Scientist: What is the target, and where does the nanobody sit on it?

Colleague: It is D,D-heptose 1,7-bisphosphate phosphatase from Deltaproteobacteria. The site is mostly a helical surface, together with a neighbouring loop and strand.

Scientist: Here is the target sequence: MKKTNKRAVFLDRDGTINVEVGYLARPEDFVLIDGAAEAIRLLNDAGFAVIVVSNQSGVARGYFTEEDVMKVNDKMLFELNVKGAFVDAVYYCPHHPDFGSGEYGVDCDCRKPKAGMVKKAEEEFGVSIDGSFVVGDHKGDIELGKNIGAKTVLLLSGHGAEEAEKLKAEGIVPDHTCEDLLSAVKYILGS

And this is the starting nanobody: QVQLQESGGGLVQAGGSLRLSCAASERATDFHYMGWFRQAPGREREFLAQINPILDITHYAESVKDRTTISRDNAKNTVYLEMNNLNADDTGIYFCAATRRMIWLSNGNADYWGQGTQVTVSS

In silico complex, binder last:
């Protein structure tokens, strides 16, 4: 395992990197959001560790399998690589406390806004949370960032507009709000 | 302790083919990616091919994709590299690599390495 001590950007997948389609299960339905690969490439060039952390409750709900998640994630890696971008790690949570059965119907430590996937990234990569960012289009991404003491960026892509209203109603303020991942990265690099 | 054991190296005539094997000391499906690199004398280690043993999904370096095949036999916990139309530039040490992480080996992400097997292409 490499221990980098680098600052990280923790990215949601759906609605952040790829177009939100609701319970994306097939690699052929994976479509990059315009500018997402360029944004990730800018982070690569700036020396950030780029780490994908996604909730994939479709597994617990029975809509798709962990193999389906892996196929979609491999398609993401391919599409980014074709455009000269890369991520340093990919984590996902297949659980949900209210849905599913057996091993997936649990109240795990990894489902955002809990920090389990971030803690695993710290153990495996040695990234520094101080000065790191969490970027996503859901309230849970903002809460995750707050829970770990990282800076938070809400994207209005995907579900972000709806989620911004929920955050406002709860008095939870992201450190920044913008349209898409490319805009978020320009903010991150100007900080 | 994960061990990766390469075999099938040796002397090959130019224009010929090679078939290398990499046997893992644990189930191949415990890895997200297994693959092959090579190192020619005086050069940096070069990615060749990778396979996801669970999904049977493969990726190749552009420079060799037209003449290279990676495959797996999960019953034997083994991945194979076949390469055709060899030339002197294919001479080097060929390494098996693996990772448990869901990221590509080509991005410098191998967690485990074999000791390597020498391939020498004579003209």
């Amino acid at each position: 395992m490499k221990k980098t001590n680098k600052r990280a950007v923790f990215l949601d997948r759906d609605g952040t990197i790829n177009v939100e389609v609701g319970y994306l299960a097939r690699p052929e339905d994976f479509v990059l959001i315009d500018g997402a690969a360029e944004a990730i490439r800018l982070l690569n060039d700036a020396g950030f560790a780029v780490i994908v952390v996604s909730n994939q409750s479709g597994v617990a709900r029975g809509y798709f399998t962990e193999e389906d998640v892996m196929k979609v994630n491999d398609k993401m890696l391919f599409e980014l690589n074709v455009k000269g971008a890369f991520v340093d790690a990919v984590y996902y949570c297949p659980h949900h406390p209210d849905f599913g059965s057996g091993e997936y119907g649990v109240d795990c430590d990894c489902r955002k806004p809990k920090a389990g996937m971030v803690k695993k990234a710290e153990e495996e990569f040695g990234v520094s949370i101080d000065g790191s960012f969490v970027v996503g289009d859901h309230k849970g991404d903002i809460e995750l960032g707050k829970n770990i003491g990282a800076k938070t960026v809400l994207l209005l892509s995907g579900h972000g507009a709806e989620e911004a209203e929920k955050l406002k109603a709860e008095g939870i303020v992201p450190d920044h709000t913008c349209e898409d991942l490319l805009s978020a990265v320009k903010y991150i690099l100007g900080s | 302790q994960v061990q990766l054991q390469e075999s099938g190296g040796g002397l090959v005539q130019a224009g010929g083919s090679l078939r290398l094997s990499c046997a893992a000391s644990e189930r191949a499906t415990d890895f997200h990616y297994m693959g092959w690199f090579r190192q020619a004398p005086g050069r940096e280690r070069e990615f060749l091919a990778q396979i996801n043993p669970i999904l049977d999904i493969t990726h190749y370096a552009e420079s060799v994709k037209d003449r290279t095949t990676i495959s797996r036999d999960n019953a034997k916990n083994t991945v194979y590299l076949e390469m055709n139309n060899l030339n002197a530039d294919d001479t080097g040490i060929y390494f098996c690599a693996a990772t448990r992480r869901m990221i590509w080996l080509s991005n410098g992400n191998a967690d485990y390495w074999g000791q390597g097997t020498q391939v020498t292409v004579s003209s």

How should I read the comparisons?

Colleague: All the structures and binding effects here are predicted rather than measured. Each mutant is compared with the baseline, meaning the best design so far. Numbering runs sequentially along each chain and follows no antibody scheme.

Scientist: What does M102N do in the binder's CDR3?

Colleague: Predicted affinity falls sharply. The methionine lies against target M70, N73 and V90, whereas the asparagine mutant cannot be placed reliably on the target. A short, polar amide is probably a poor substitute on this largely nonpolar patch.

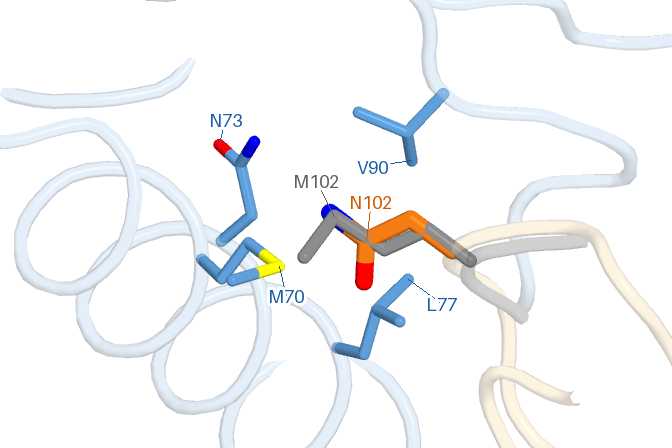
Binder M102N beside target M70, N73, L77 and V90, with the old side chain gray, the new one orange and target residues blue. Only one of the repeated predictions is pictured each time, with dashes for its possible hydrogen bonds; the description keeps to bonds found in a majority of the models.

Scientist: And L55Y, in CDR2?

Colleague: That brings a large fall in predicted affinity. The leucine rests on E67, M70 and K71 of the target helix, and with tyrosine no dependable binding arrangement emerges. The larger, rigid ring may not fit where leucine does.

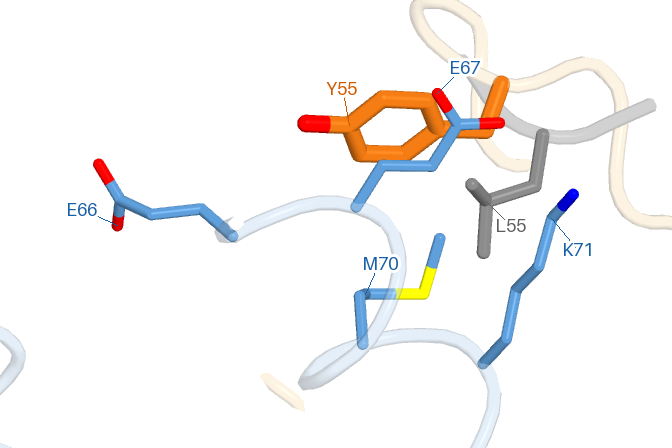
Binder L55Y with target E66, E67, M70 and K71.

Scientist: What about reversing a charge in CDR3, with R101D?

Colleague: Predicted affinity falls steeply. The arginine only grazes target D88 and F125, yet the mutant has no convincing bound position. Repulsion between the new aspartate and target D88 could contribute.

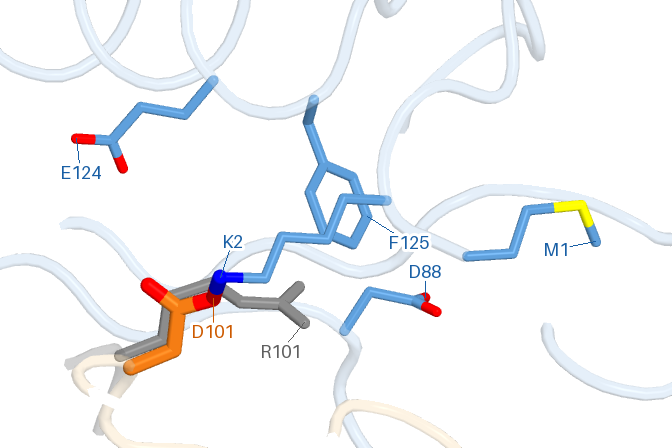
Binder R101D with target M1, K2, D88, E124 and F125.

Scientist: How does W104Q fare, further along that loop?

Colleague: Again, predicted affinity falls a long way. The tryptophan hydrogen-bonds to target D74 and lies against L77, F78 and N81, while the mutant's placement is uncertain. Glutamine can still donate a hydrogen bond, so the missing aromatic surface is the likelier problem.

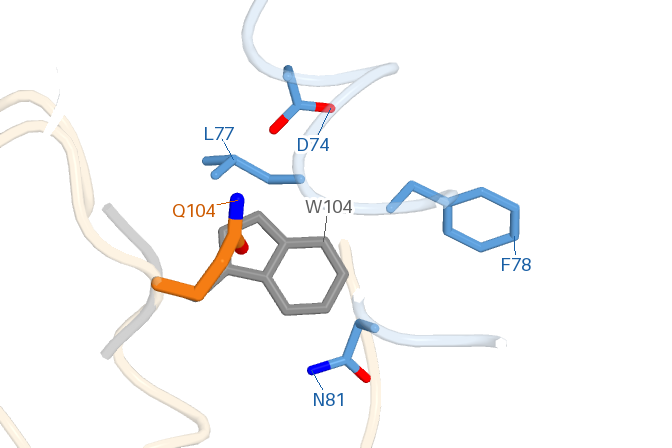
Binder W104Q, laid onto the earlier design's pose, with target D74, L77, F78 and N81.

Scientist: What happens next door with I103M?

Colleague: Predicted affinity falls. Isoleucine sits against target D88 and A89, but methionine only brushes L77 and D88. Binder H32 also leaves target M70, and binder W104 loses its hydrogen bond to D74. The longer, unbranched chain seems to settle less well here.

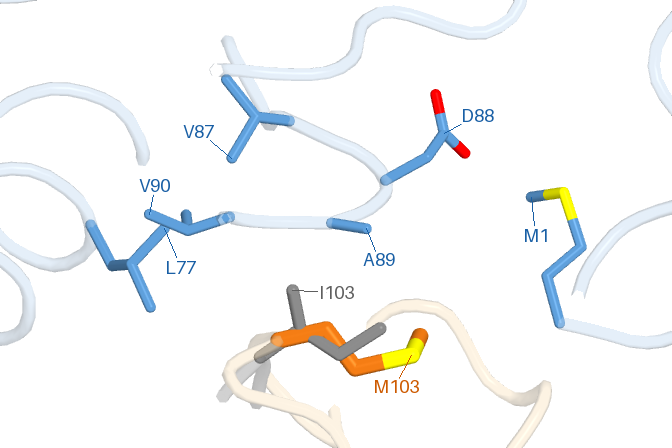
Binder I103M with target L77, V87, D88 and A89.

Scientist: Back in CDR2, what does I57R do?

Colleague: It produces a fall in predicted affinity. The isoleucine hardly reaches target K71 and D74, while arginine forms a salt bridge with D74. However, binder H59 loses its hydrogen bond to that same aspartate, so the new pairing may displace a more useful one.

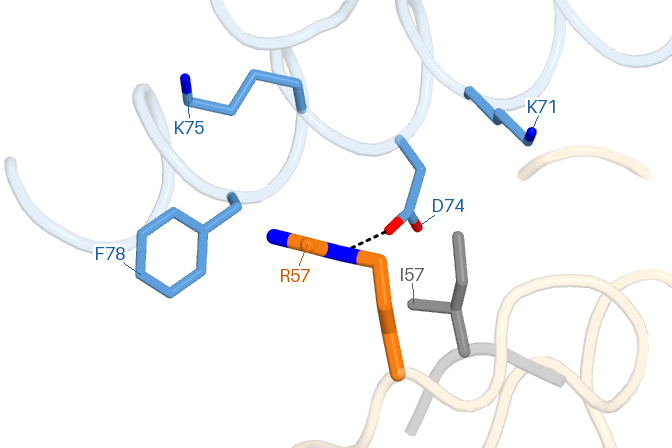
Binder I57R with target K71, D74, K75 and F78.

Scientist: And I57Y at the same position?

Colleague: Predicted affinity falls heavily. In place of isoleucine's faint contact with target K71 and D74, there is no trustworthy complex to inspect. Both replacements here are bigger than isoleucine, which suggests that room is limited.

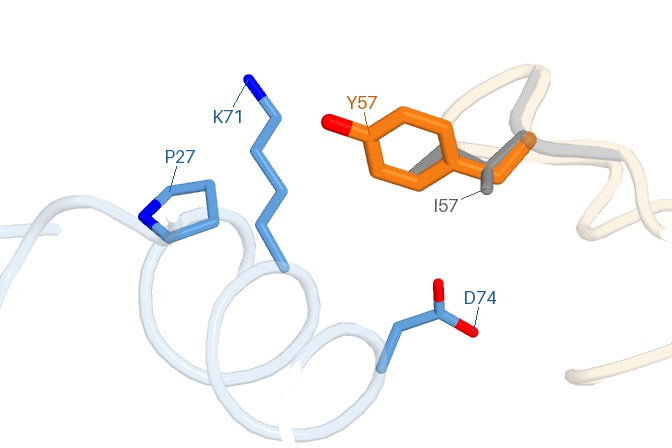
Binder I57Y, laid onto the earlier design's pose, with target P27, K71 and D74.

Scientist: What does proline do in CDR3, as M102P?

Colleague: The fall in predicted affinity is large. Methionine's packing against target M70, N73 and V90 gives way to an unresolved binding mode. Proline has little reach, restricts the backbone and lacks an amide hydrogen, and any of these could matter.

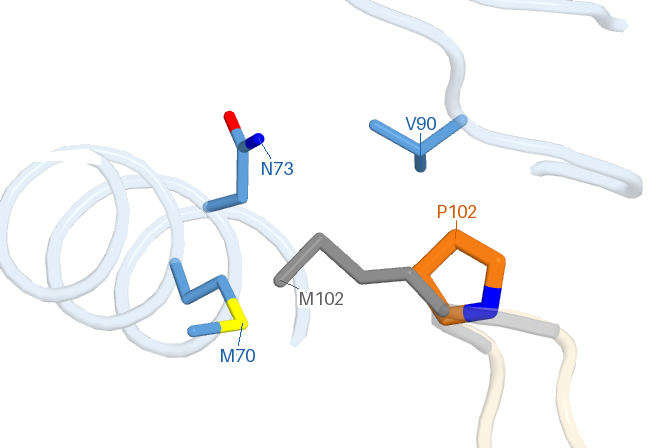
Binder M102P, laid onto the earlier design's pose, with target M70, N73 and V90.

Scientist: How about I103T?

Colleague: Predicted affinity rises, and this mutant becomes the baseline. Where isoleucine leans on target D88 and A89, threonine keeps the D88 contact and hydrogen-bonds to the backbone of V87. A small, branched side chain with a hydroxyl appears to suit this target loop. Binder Y33 also gains packing against target L77, and binder R100 against M1. The binder's H32 contact and W104 hydrogen bond disappear just as with I103M, so those losses alone do not seem to decide the outcome.

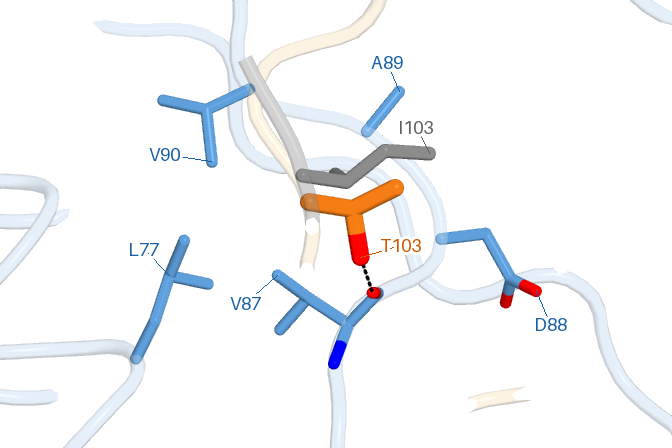
Binder I103T with target L77, V87, D88, A89 and V90.

Scientist: With T103 in place, what does L55F do?

Colleague: Predicted affinity falls. Phenylalanine keeps leucine's contacts with target E67 and M70 but not K71. Binder R101 and M102 gain hydrogen bonds to the target backbone, while binder Y33, H59 and N107 lose interactions with L77, D74 and F86, respectively. Taken with L55Y, this suggests that a ring here unsettles the wider fit.

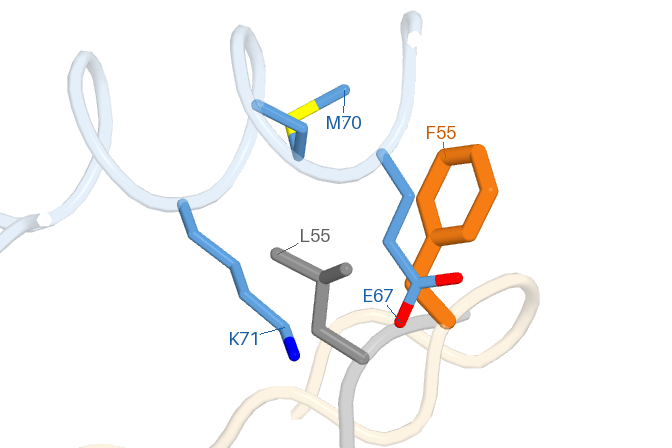
Binder L55F with target E67, M70 and K71.

Scientist: And a ring in CDR3, with M102Y?

Colleague: Predicted affinity falls far below the baseline. Methionine at this stage touches target M70, N73, D74, L77 and V90. Tyrosine gives up D74 and L77, reaches Y92, hydrogen-bonds to the M70 backbone and pairs its own backbone with that of V90. Meanwhile, binder Y33, L55 and N107 lose packing against target L77, K71 and F86, respectively. Accommodating the ring apparently costs more than the new bonds return.

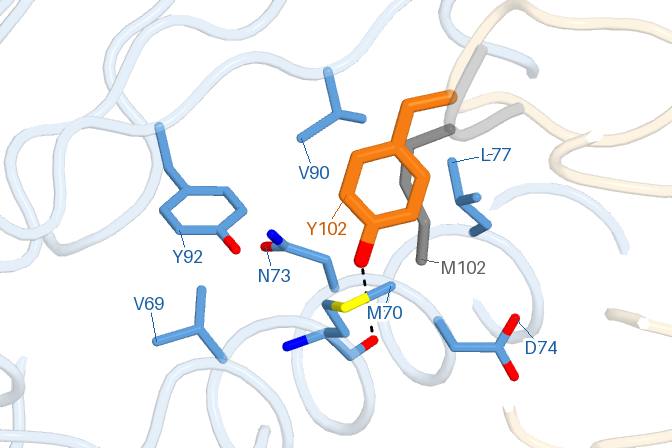
Binder M102Y with target M70, N73, D74, L77, V90 and Y92.

Scientist: What comes of T58A in CDR2?

Colleague: A rise in predicted affinity, so A58 joins T103 in the baseline. Neither threonine nor alanine makes lasting contact with the target. Elsewhere, binder W104 gains a hydrogen bond to target N81, and binder T103 stops packing against D88. The effect may be indirect, through the way CDR2 sits, but the contacts do not establish a cause.

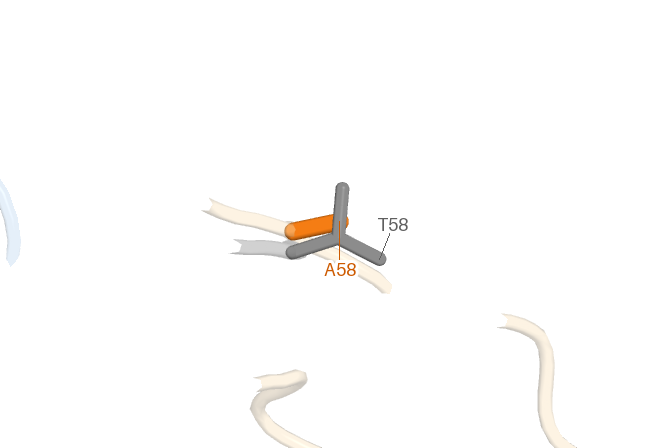
Binder T58A, with no target residue close enough to be drawn.

Scientist: How does M102L compare with that baseline?

Colleague: Predicted affinity falls. Methionine's steady packing here is with target V90 alone, and leucine adds N73 and a backbone hydrogen bond with V90. Binder W104, though, loses its bond to target N81. Being nonpolar is apparently not enough at this position, and methionine's flexible, unbranched shape may matter too.

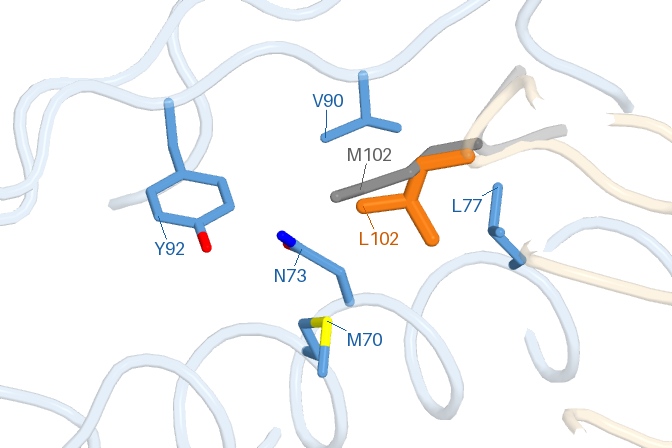
Binder M102L with target M70, N73, L77, V90 and Y92.

Scientist: What about R100H, earlier in CDR3?

Colleague: Predicted affinity rises, and H100 is carried forward with A58 and T103. The arginine only skims target M1, and histidine has no persistent contact. The gains lie elsewhere, as binder M102 settles against target L77 and binder N109 against F86. The shorter, mostly neutral side chain perhaps lets the loop seat better.

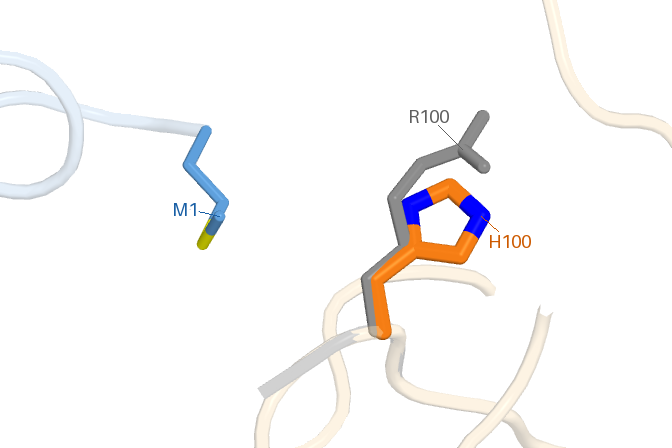
Binder R100H with target M1.

Scientist: And its neighbour, with R101K?

Colleague: Predicted affinity falls sharply, although the charge is unchanged. The arginine now hydrogen-bonds to the backbone of target D88 and rests on F125, and lysine keeps only the F125 contact. The packing just gained by binder M102 and N109 goes too, though binder N107 picks up target F86. Together with R101D, this points to a need for arginine's reach and hydrogen-bonding geometry.

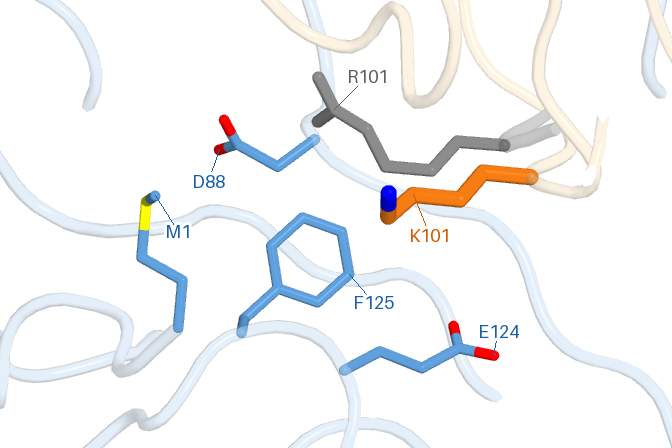
Binder R101K with target M1, D88, E124 and F125.

Scientist: What does I54Y do in CDR2?

Colleague: Predicted affinity holds about level, and the baseline keeps isoleucine. Tyrosine turns a glancing contact with target M70 into firmer packing, but binder H59 loses packing against target D74, as does binder M102 against L77. The gain and losses plausibly cancel.

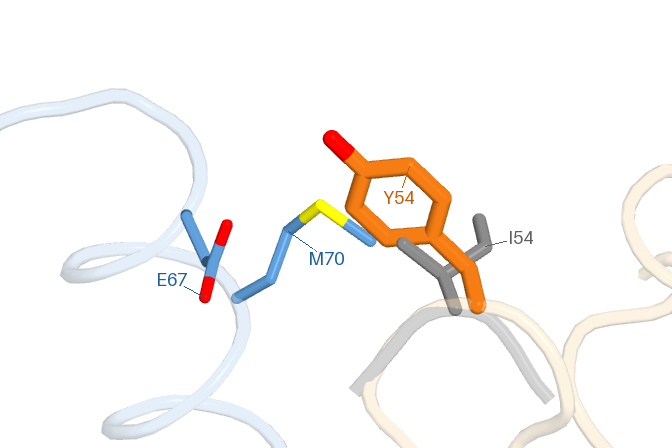
Binder I54Y with target E67 and M70.

Scientist: And W104S in CDR3?

Colleague: There is a steep fall in predicted affinity. The tryptophan covers target L77, F78 and N81 and hydrogen-bonds to N81, while the serine mutant finds no reliable position. As with glutamine, a smaller polar group probably cannot stand in for the broad ring.

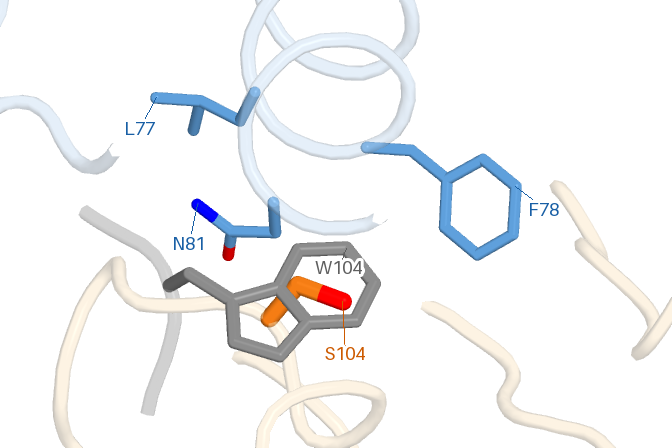
Binder W104S with target L77, F78 and N81.

Scientist: Which design ranks highest overall?

Colleague: The one carrying T58A, R100H and I103T. Its predicted affinity is far above that of the start, and its interface is modelled with confidence. Its sequence is: QVQLQESGGGLVQAGGSLRLSCAASERATDFHYMGWFRQAPGREREFLAQINPILDIAHYAESVKDRTTISRDNAKNTVYLEMNNLNADDTGIYFCAATHRMTWLSNGNADYWGQGTQVTVSS

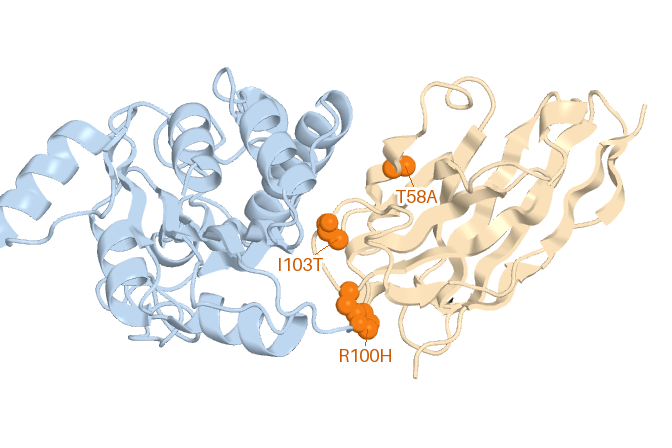
The whole final complex, with the target pale blue, the binder pale orange and the side chains that differ from the start as orange spheres.

Scientist: So what does this target want from a binder?

Colleague: The predictions favor an interface built around binder positions 101 to 104. Arginine at 101 bonds to the target's D88 backbone and lies on F125. Flexible methionine at 102 fits against N73, L77 and V90, pairing its backbone with V90. Threonine at 103 offers a small polar group to the V87 backbone, and tryptophan at 104 spreads over L77 and F78 while bonding to N81.

Around that core, binder Y33 and H59 hydrogen-bond to target D74, the aliphatic binder L55 meets E67, M70 and K71, and binder N109 rests on F86. Alanine at 58 and histidine at 100 are favored without steady contacts of their own.

The predictions disfavor rings at binder position 55, bulkier residues at 57, lysine or aspartate at 101, methionine at 103 and smaller polar residues at 104. At 102, asparagine, proline, tyrosine and leucine all rank below methionine. A new salt bridge or hydrogen bond can accompany a fall in predicted affinity, so each replacement is best judged by what happens across the whole interface.